# Antibody Fv design against the molybdopterin synthase sulfur carrier subunit

Target, molybdopterin synthase sulfur carrier subunit (residues unprefixed): MVTVRYFAGARDAAGTETESVDATTAGELHAALVARHPALADVLPRCSLLVGGIRASTDATPIGTDETVDVLPPFAGG

Starting Fv (heavy chain H: and light chain L:, each numbered sequentially): VH: EVQLVESGGGLVQPGGSLRLSCAASGFTGDINIDHWVRQAPGKGLEWVAGIFTYEDDTYYADSVKGRFTISADTSKNTAYLQMNSLRAEDTAVYYCARTDLRVTTGMDYWGQGTLVTVSS VL: DIQMTQSPSSLSASVGDRVTITCRASQDILKFTAWYQQKPGKAPKLLISWADELQSGVPSRFSGSGSGTDFTLTISSLQPEDFATYYCQQIYDAPETFGQGTKVEIK

This is the structural model for those sequences.
């Protein structure tokens, strides 16, 4: 189980501040979060995911058991 | 107490250069965007540049791209705007601002502004 | 570039009035907006982010709404200290852009 924490506008889009999700990669997590919260479909690609405080750079980025993933709000640019 | 303080403004001739500084103090946030926003006399706000200091990603308004460079020194909690090839239309009060990305998506902190005058 | 068009450019209202300021984006920007208040000689102050999230310390008479292209800032009961210029902003794409401002004057 991975603990997901949503901040600022990402929190509003998800409708919750935190949740537990099964996922082993950033791509798997992305798909799981959008399935749970359809409103994230357009927002989440613009967010930054921090896996244990390190920005996930690819969908293949591994997520360990009991890790915390921070979903930071979108910002202009890339 | 949380503060942003700009410095480095002044009078400069067209084609000249200035470097603005934005010193931050009292901040505990670790994930920020630092911005420069300018306001010409009697006019509205214009976003100029931004930097995501966590990964040094930089972004610019088209009107300043190629002439201005934003940077940050996180060890000093200070952002900079290097302004080259200045033009009369760059005359404005320059504000630095900060977005604390763990808290908000807007610019929740602002400095007092520093005046840049570009005149012959 | 995404344009933000504010309306009206200025307005006069009495203390206690409901005031509505609108902002239209030139494309769908979801909820990627913010609203600022600026008093003469001072830096802007953030009121609302994410279209409708009230910034801490901002009076509850301020509210925001909207999604997509049309956004509003509402002051439910105008107070004398609300005399200021108000700006909307899009934060969807760089360059970030502001509306041209709405000056609110108290009658």

All structures and effects described here were predicted, and none came from a binding experiment.

## The CDR3 loops and target residues A8 to R11 and P73 to A76

The first mutant, H:L101A, shortened a CDR-H3 leucine that lay against P73 and F75. Predicted affinity was essentially unchanged, and the starting design remained the parent sequence. The alanine only grazed F7, A8 and L72, and the light chain lost contacts with P74 and A76 while L:L30 gained one with V43. In this pose, the leucine apparently contributed little on balance.

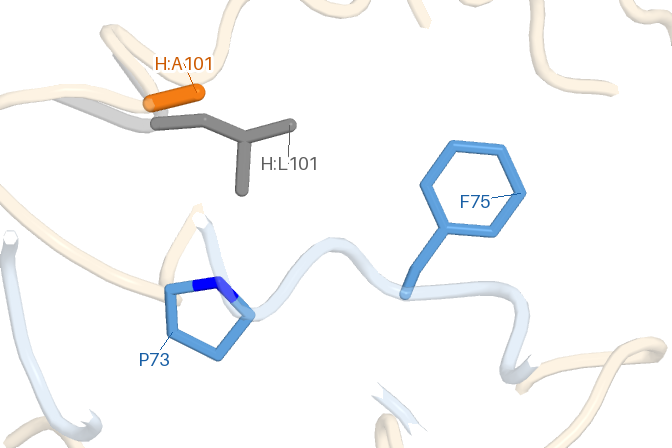
H:L101A beside P73 and F75, with the old side chain in gray, the new one in orange and target residues in blue. These views use one predicted model apiece and draw its polar contacts as dashes; the text follows the consensus of the predictions, so the two can differ.

The next mutant combined H:V103I and H:T105D in CDR-H3 with L:Y92W and L:E96M in CDR-L3. H:V103 had brushed A8 and R11, H:T105 had touched P73, L:Y92 had leaned on R46 with a backbone hydrogen bond to it, and L:E96 had met A76. This combination was predicted to improve binding and became the parent sequence.

The pose shifted. H:D105 sat against A8 and hydrogen-bonded to the G9 backbone, despite the nearby negative charge of D12. The backbones of H:R102 and H:I103 bonded to R11, and that of H:L101 to the A8 backbone. L:W92 covered R46 and P74, and L:M96 reached F75. These gains plausibly outweighed the losses, which included the salt bridge from H:R102 to D70, but no single substitution could be credited.

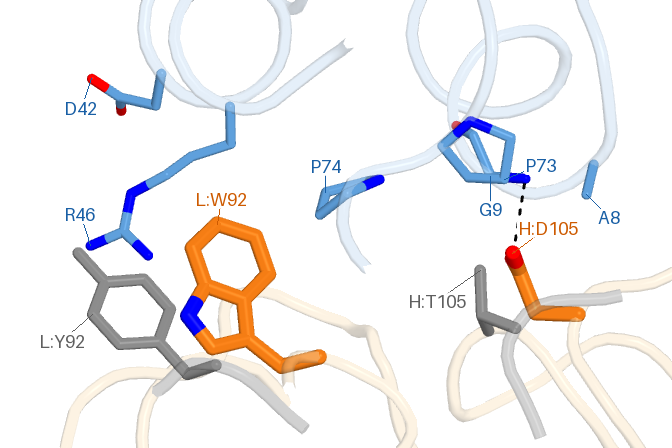
H:T105D and L:Y92W with A8, G9, D42, R46, P73 and P74.

## The surface around G9, V43 and P74

L:F32V replaced a CDR-L1 ring that now rested on G9, V43 and P74. The mutant was expected to be a much weaker binder and was set aside. Valine made no lasting contact with the target, and the links from H:D57 to R55 and from L:W50 to A13 also disappeared. The short, branched side chain probably could not span this nonpolar patch.

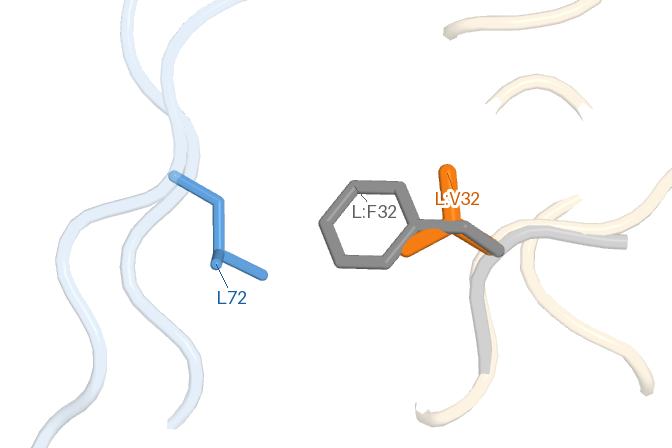
L:F32V near L72, with the old binder superimposed on the new pose.

H:D105N exchanged the aspartate that touched A8 and bonded to the G9 backbone for its neutral amide. Predicted affinity decreased sharply, so the aspartate stayed. The mutant could not be placed reliably on the target, which left any explanation tentative. G9 lies at the start of a helix, where exposed backbone NH groups often favor a carboxylate, and that benefit may have exceeded any repulsion from D12.

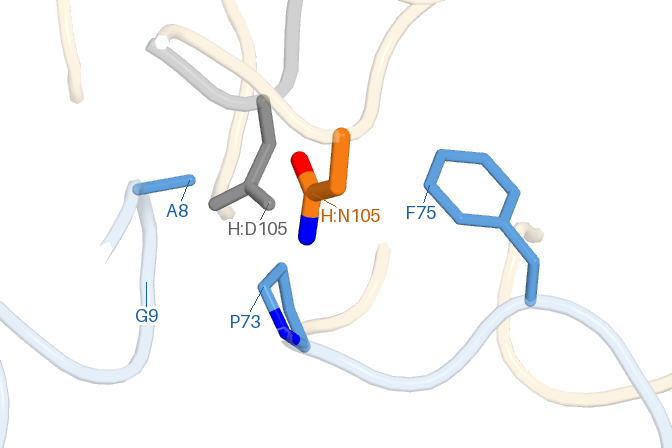
H:D105N with A8, G9, P73 and F75.

L:F32W enlarged the ring that contacted G9, V43 and P74. Predicted binding was weaker, and phenylalanine was retained. Tryptophan kept V43 and P74 and reached R46 and P73, but it left G9, while L:W92 came away from P74. Taken with the valine result, this suggested a space that suited phenylalanine, where extra bulk disturbed the neighbors.

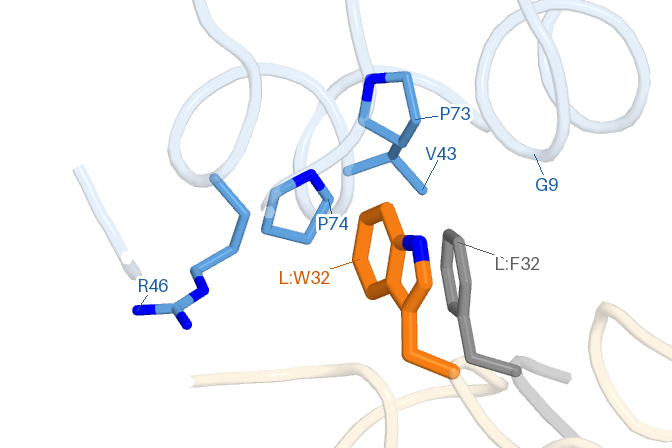
L:F32W among G9, V43, R46, P73 and P74.

## F75 and the sheet around F7 and L50

In CDR-L3, L:A94E put an acidic side chain in place of an alanine that touched F75. Predicted affinity increased, and the substitution joined the parent sequence. Glutamate also lay against F75 and formed no new salt bridge or hydrogen bond with the target, so the contacts did not account for the gain.

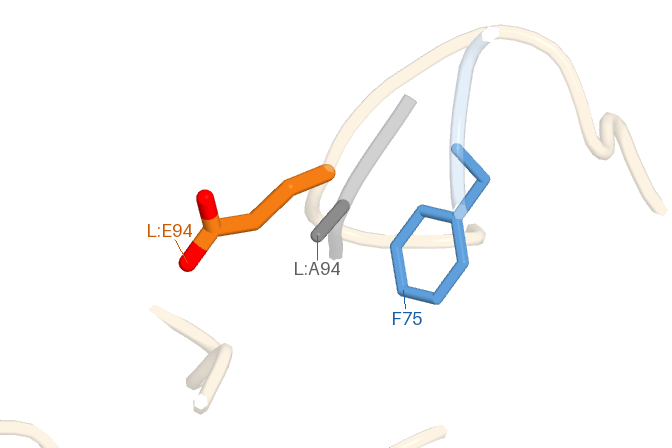
L:A94E next to F75.

H:I31F introduced an aromatic ring in CDR-H1, where isoleucine had contacted only F7. This mutant was expected to be a stronger binder and became the parent sequence. The ring extended across F7, L50, D70 and L72, probably covering the largely hydrophobic face of the sheet more fully. H:R102 also no longer sat near the like-charged R5, which may have helped, although H:I33 lost its contact with F75.

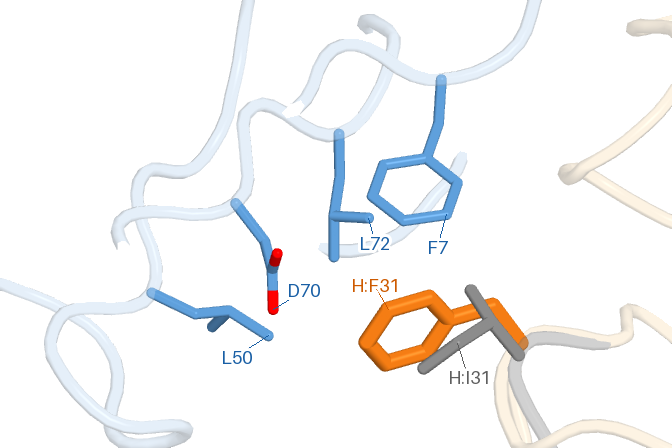
H:I31F against F7, L50, D70 and L72.

## The R55 edge

H:D57G removed the CDR-H2 carboxylate that formed a salt bridge with R55. It was predicted to impair binding and was not carried forward. Glycine had no persistent target contact, and H:Y54 lost its hydrogen bond to the G53 backbone as well. Losing the charge pair, perhaps along with added flexibility from glycine, likely loosened this loop.

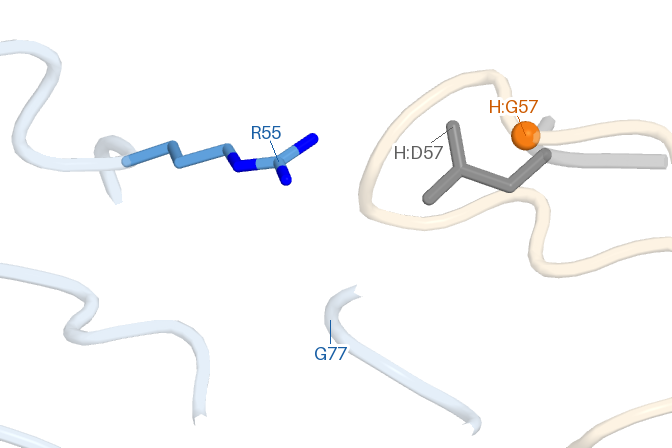
H:D57G with R55 and G77.

## The central region from F7 to A76

H:L101A was then tested in the current parent sequence, where the leucine lay against P73 and shared a main-chain hydrogen bond with A8. Predicted binding was much weaker, and leucine was kept. Alanine only skimmed F7, A8, L72 and P73, the hydrogen bond vanished and the pose moved, separating H:F31 from F7 and D70. Since the same substitution had been neutral at the start, the leucine seemed to have become a support for the newer arrangement of CDR-H3.

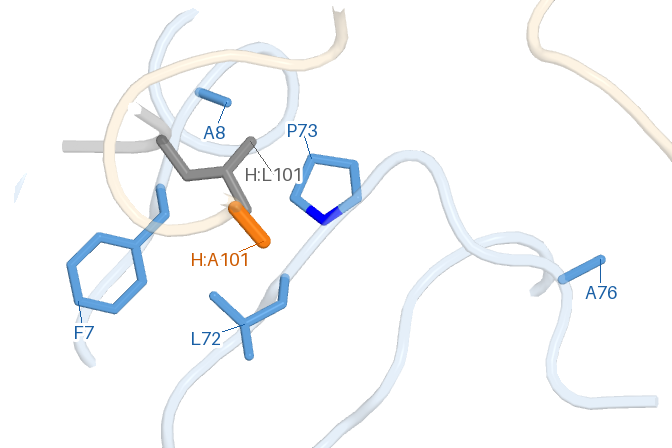
H:L101A with F7, A8, L72, P73 and A76.

H:D105F placed a hydrophobic ring where aspartate had touched A8 and P73 and bonded to the G9 backbone, close to D12. A large decrease in predicted affinity followed, leaving the parent sequence in place. Phenylalanine contacted A8 and G9 but could not form the hydrogen bond, while H:L101 lost P73 and L:F32 lost G9. As with asparagine, removing the charge near D12 did not pay off, which again pointed to a need for the carboxylate.

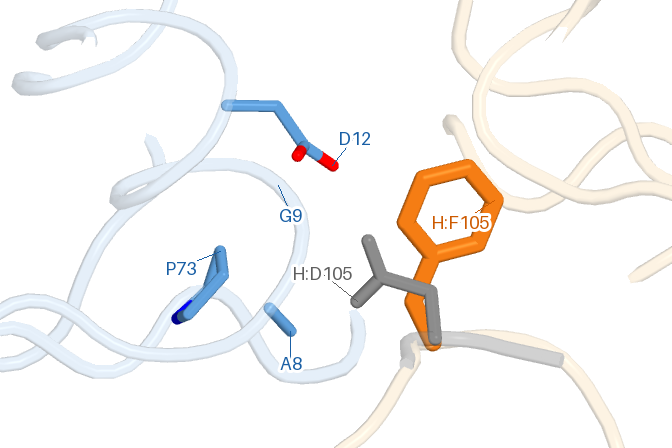
H:D105F with A8, G9, D12 and P73.

H:Y59M replaced a CDR-H2 tyrosine that both rested on F75 and hydrogen-bonded to its backbone. Predicted affinity stayed about level, and the tyrosine was left in place. Methionine preserved the nonpolar contact without the hydrogen bond, and H:I33 regained F75. Either the bond was worth little or the extra packing made up for it.

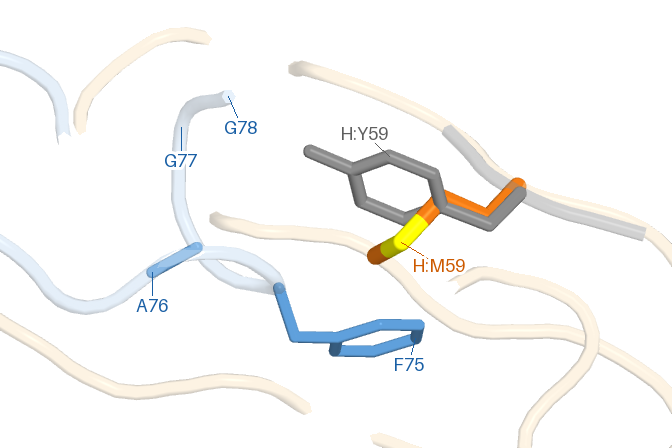
H:Y59M alongside F75, A76, G77 and G78.

Another mutant carried H:I33T, H:L101D, H:I103V and L:M96L together. In the parent sequence, H:I33 touched A76, H:L101 engaged A8 and P73, the H:I103 backbone bonded to R11, and L:M96 lay on F75. The set was predicted to impair binding and was dropped.

H:V103 and L:L96 maintained their predecessors' contacts, whereas H:T33 and H:D101 made only glancing ones. H:R102 picked up a main-chain bond to A8, but H:D105, L:F32 and L:W92 lost contact with A8, G9 and P74, respectively. Putting polar groups against a nonpolar surface was a plausible cause, though the four substitutions were not tested separately.

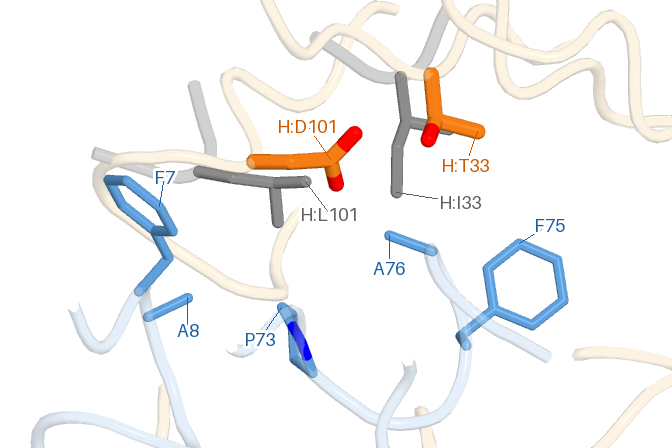
H:L101D and H:I33T with F7, A8, P73, F75 and A76.

H:R102V changed the CDR-H3 arginine whose side chain lay on F7 and whose backbone bonded to R11. The mutant was expected to be a far weaker binder, so arginine remained. Valine retained both interactions, leaving the drop unexplained by the contacts. Arginine's length or charge may have mattered, or the branched valine may have strained the loop.

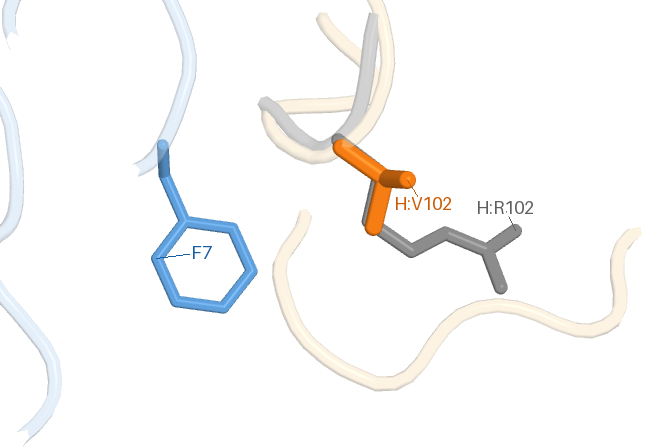
H:R102V beside F7.

H:Y54P, H:L101F, L:F32K and L:M96P were introduced together. H:Y54 had contacted L50 and the G53 backbone, H:L101 had held A8 and P73, L:F32 had covered G9, V43 and P74, and L:M96 had touched F75. Predicted binding was far weaker, and none of the four was adopted. No dependable pose emerged. The prolines could have distorted their loops, and lysine brought charge to a nonpolar patch, but the cause could not be assigned.

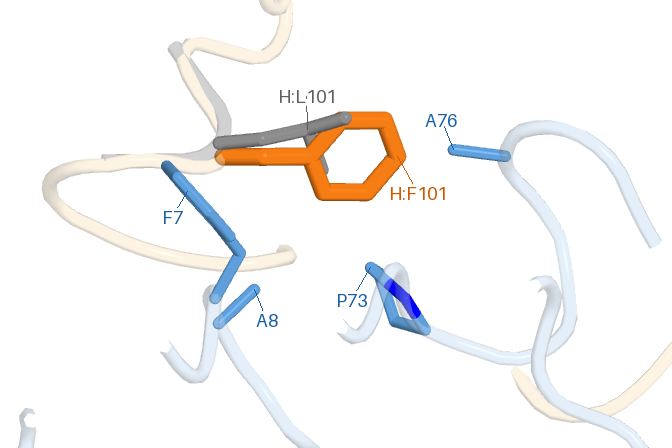
H:L101F with F7, A8, P73 and A76, with the mutant superimposed on the parent sequence's pose.

H:L101W alone put a much larger side chain in place of the leucine that bonded to A8 and lay against P73. Predicted affinity decreased steeply, and the parent sequence stood. Tryptophan kept both interactions and added packing against A8, yet the pose shifted, taking H:F31 off L50 and L72 and H:I33 off A76. With alanine apparently too small in this background, tryptophan seemed too large to leave the surrounding contacts intact.

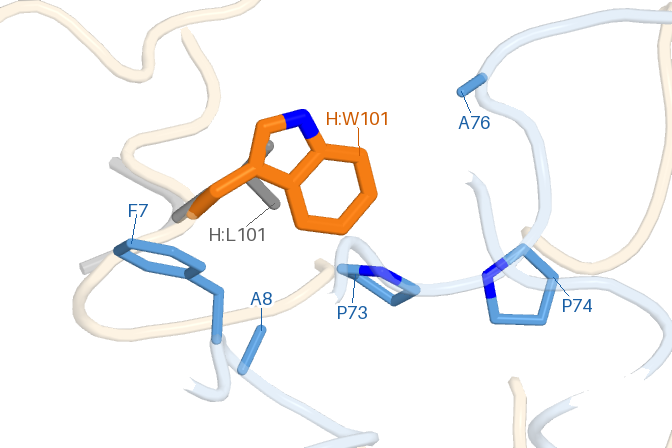
H:L101W with F7, A8, P73, P74 and A76.

## The G53 and R55 edge together with G9

H:Y54K, H:E55D and H:Y59D in CDR-H2 were combined with H:D105L. H:Y54 had engaged L50 and G53, H:E55 had paired with R55, H:Y59 had held F75, and H:D105 had contacted A8, P73 and the G9 backbone. This mutant was expected to be a much weaker binder and was not kept.

H:D55 preserved the salt bridge, but H:K54 and H:D59 hardly reached the target. H:L105 touched A8, G9 and P73 without a hydrogen bond, and L:F32 lost G9 and V43. The result was consistent with the other replacements of H:D105, although the loss of the tyrosines could also have contributed.

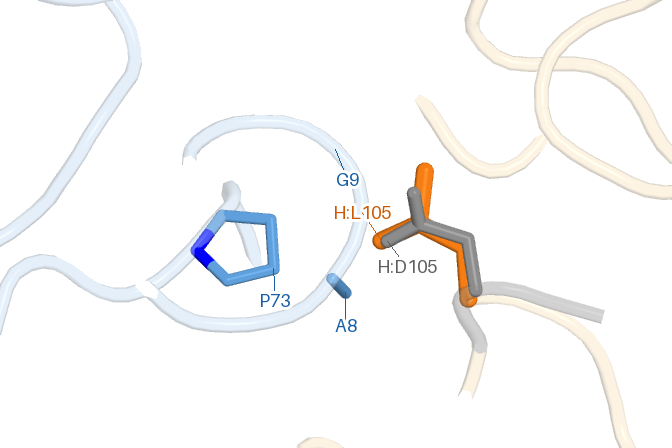
H:D105L with A8, G9 and P73.

## The best design and the target's preferences

The best design carried H:I31F, H:V103I, H:T105D, L:Y92W, L:A94E and L:E96M. It was expected to be a much stronger binder than the starting Fv, and its interface was modelled with confidence.

Its sequence: VH: EVQLVESGGGLVQPGGSLRLSCAASGFTGDFNIDHWVRQAPGKGLEWVAGIFTYEDDTYYADSVKGRFTISADTSKNTAYLQMNSLRAEDTAVYYCARTDLRITDGMDYWGQGTLVTVSS VL: DIQMTQSPSSLSASVGDRVTITCRASQDILKFTAWYQQKPGKAPKLLISWADELQSGVPSRFSGSGSGTDFTLTISSLQPEDFATYYCQQIWDEPMTFGQGTKVEIK

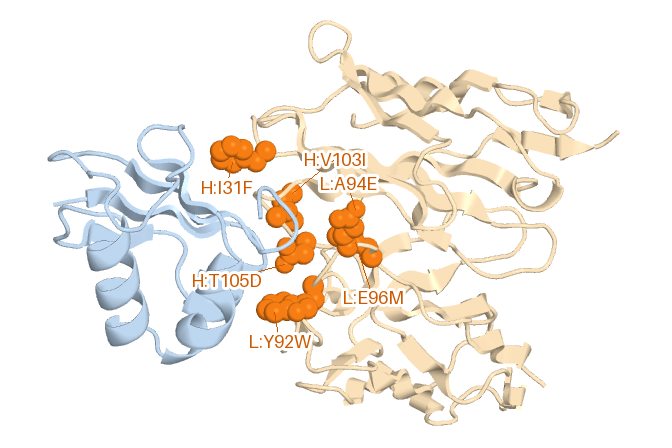
The whole final complex, with the target in pale blue, the binder in pale orange and side chains that differ from the start as orange spheres.

The predictions favored closely fitted hydrophobic side chains: phenylalanine at H:31 over F7, L50 and L72, leucine at H:101 against P73, and phenylalanine at L:32 across G9, V43 and P74. Among polar residues, they favored aspartate at H:105 for the G9 backbone, even beside D12, and aspartate at H:57 opposite R55. CDR-H3 backbone bonds to A8 and R11 accompanied this arrangement.

Arginine at H:102 and glutamate at L:94 were also preferred, for reasons the contacts did not reveal. H:I103, L:W92 and L:M96 were supported only as part of a group, while H:59 accepted either tyrosine or methionine against F75.

The predictions argued against shrinking or enlarging H:L101 and L:F32 in this pose, removing the charges at H:57, H:102 or H:105, and, less certainly, putting charged residues or prolines at the hydrophobic contact positions. They favored side chains that left neighboring contacts in place over bulkier ones that gained contacts at their neighbors' expense.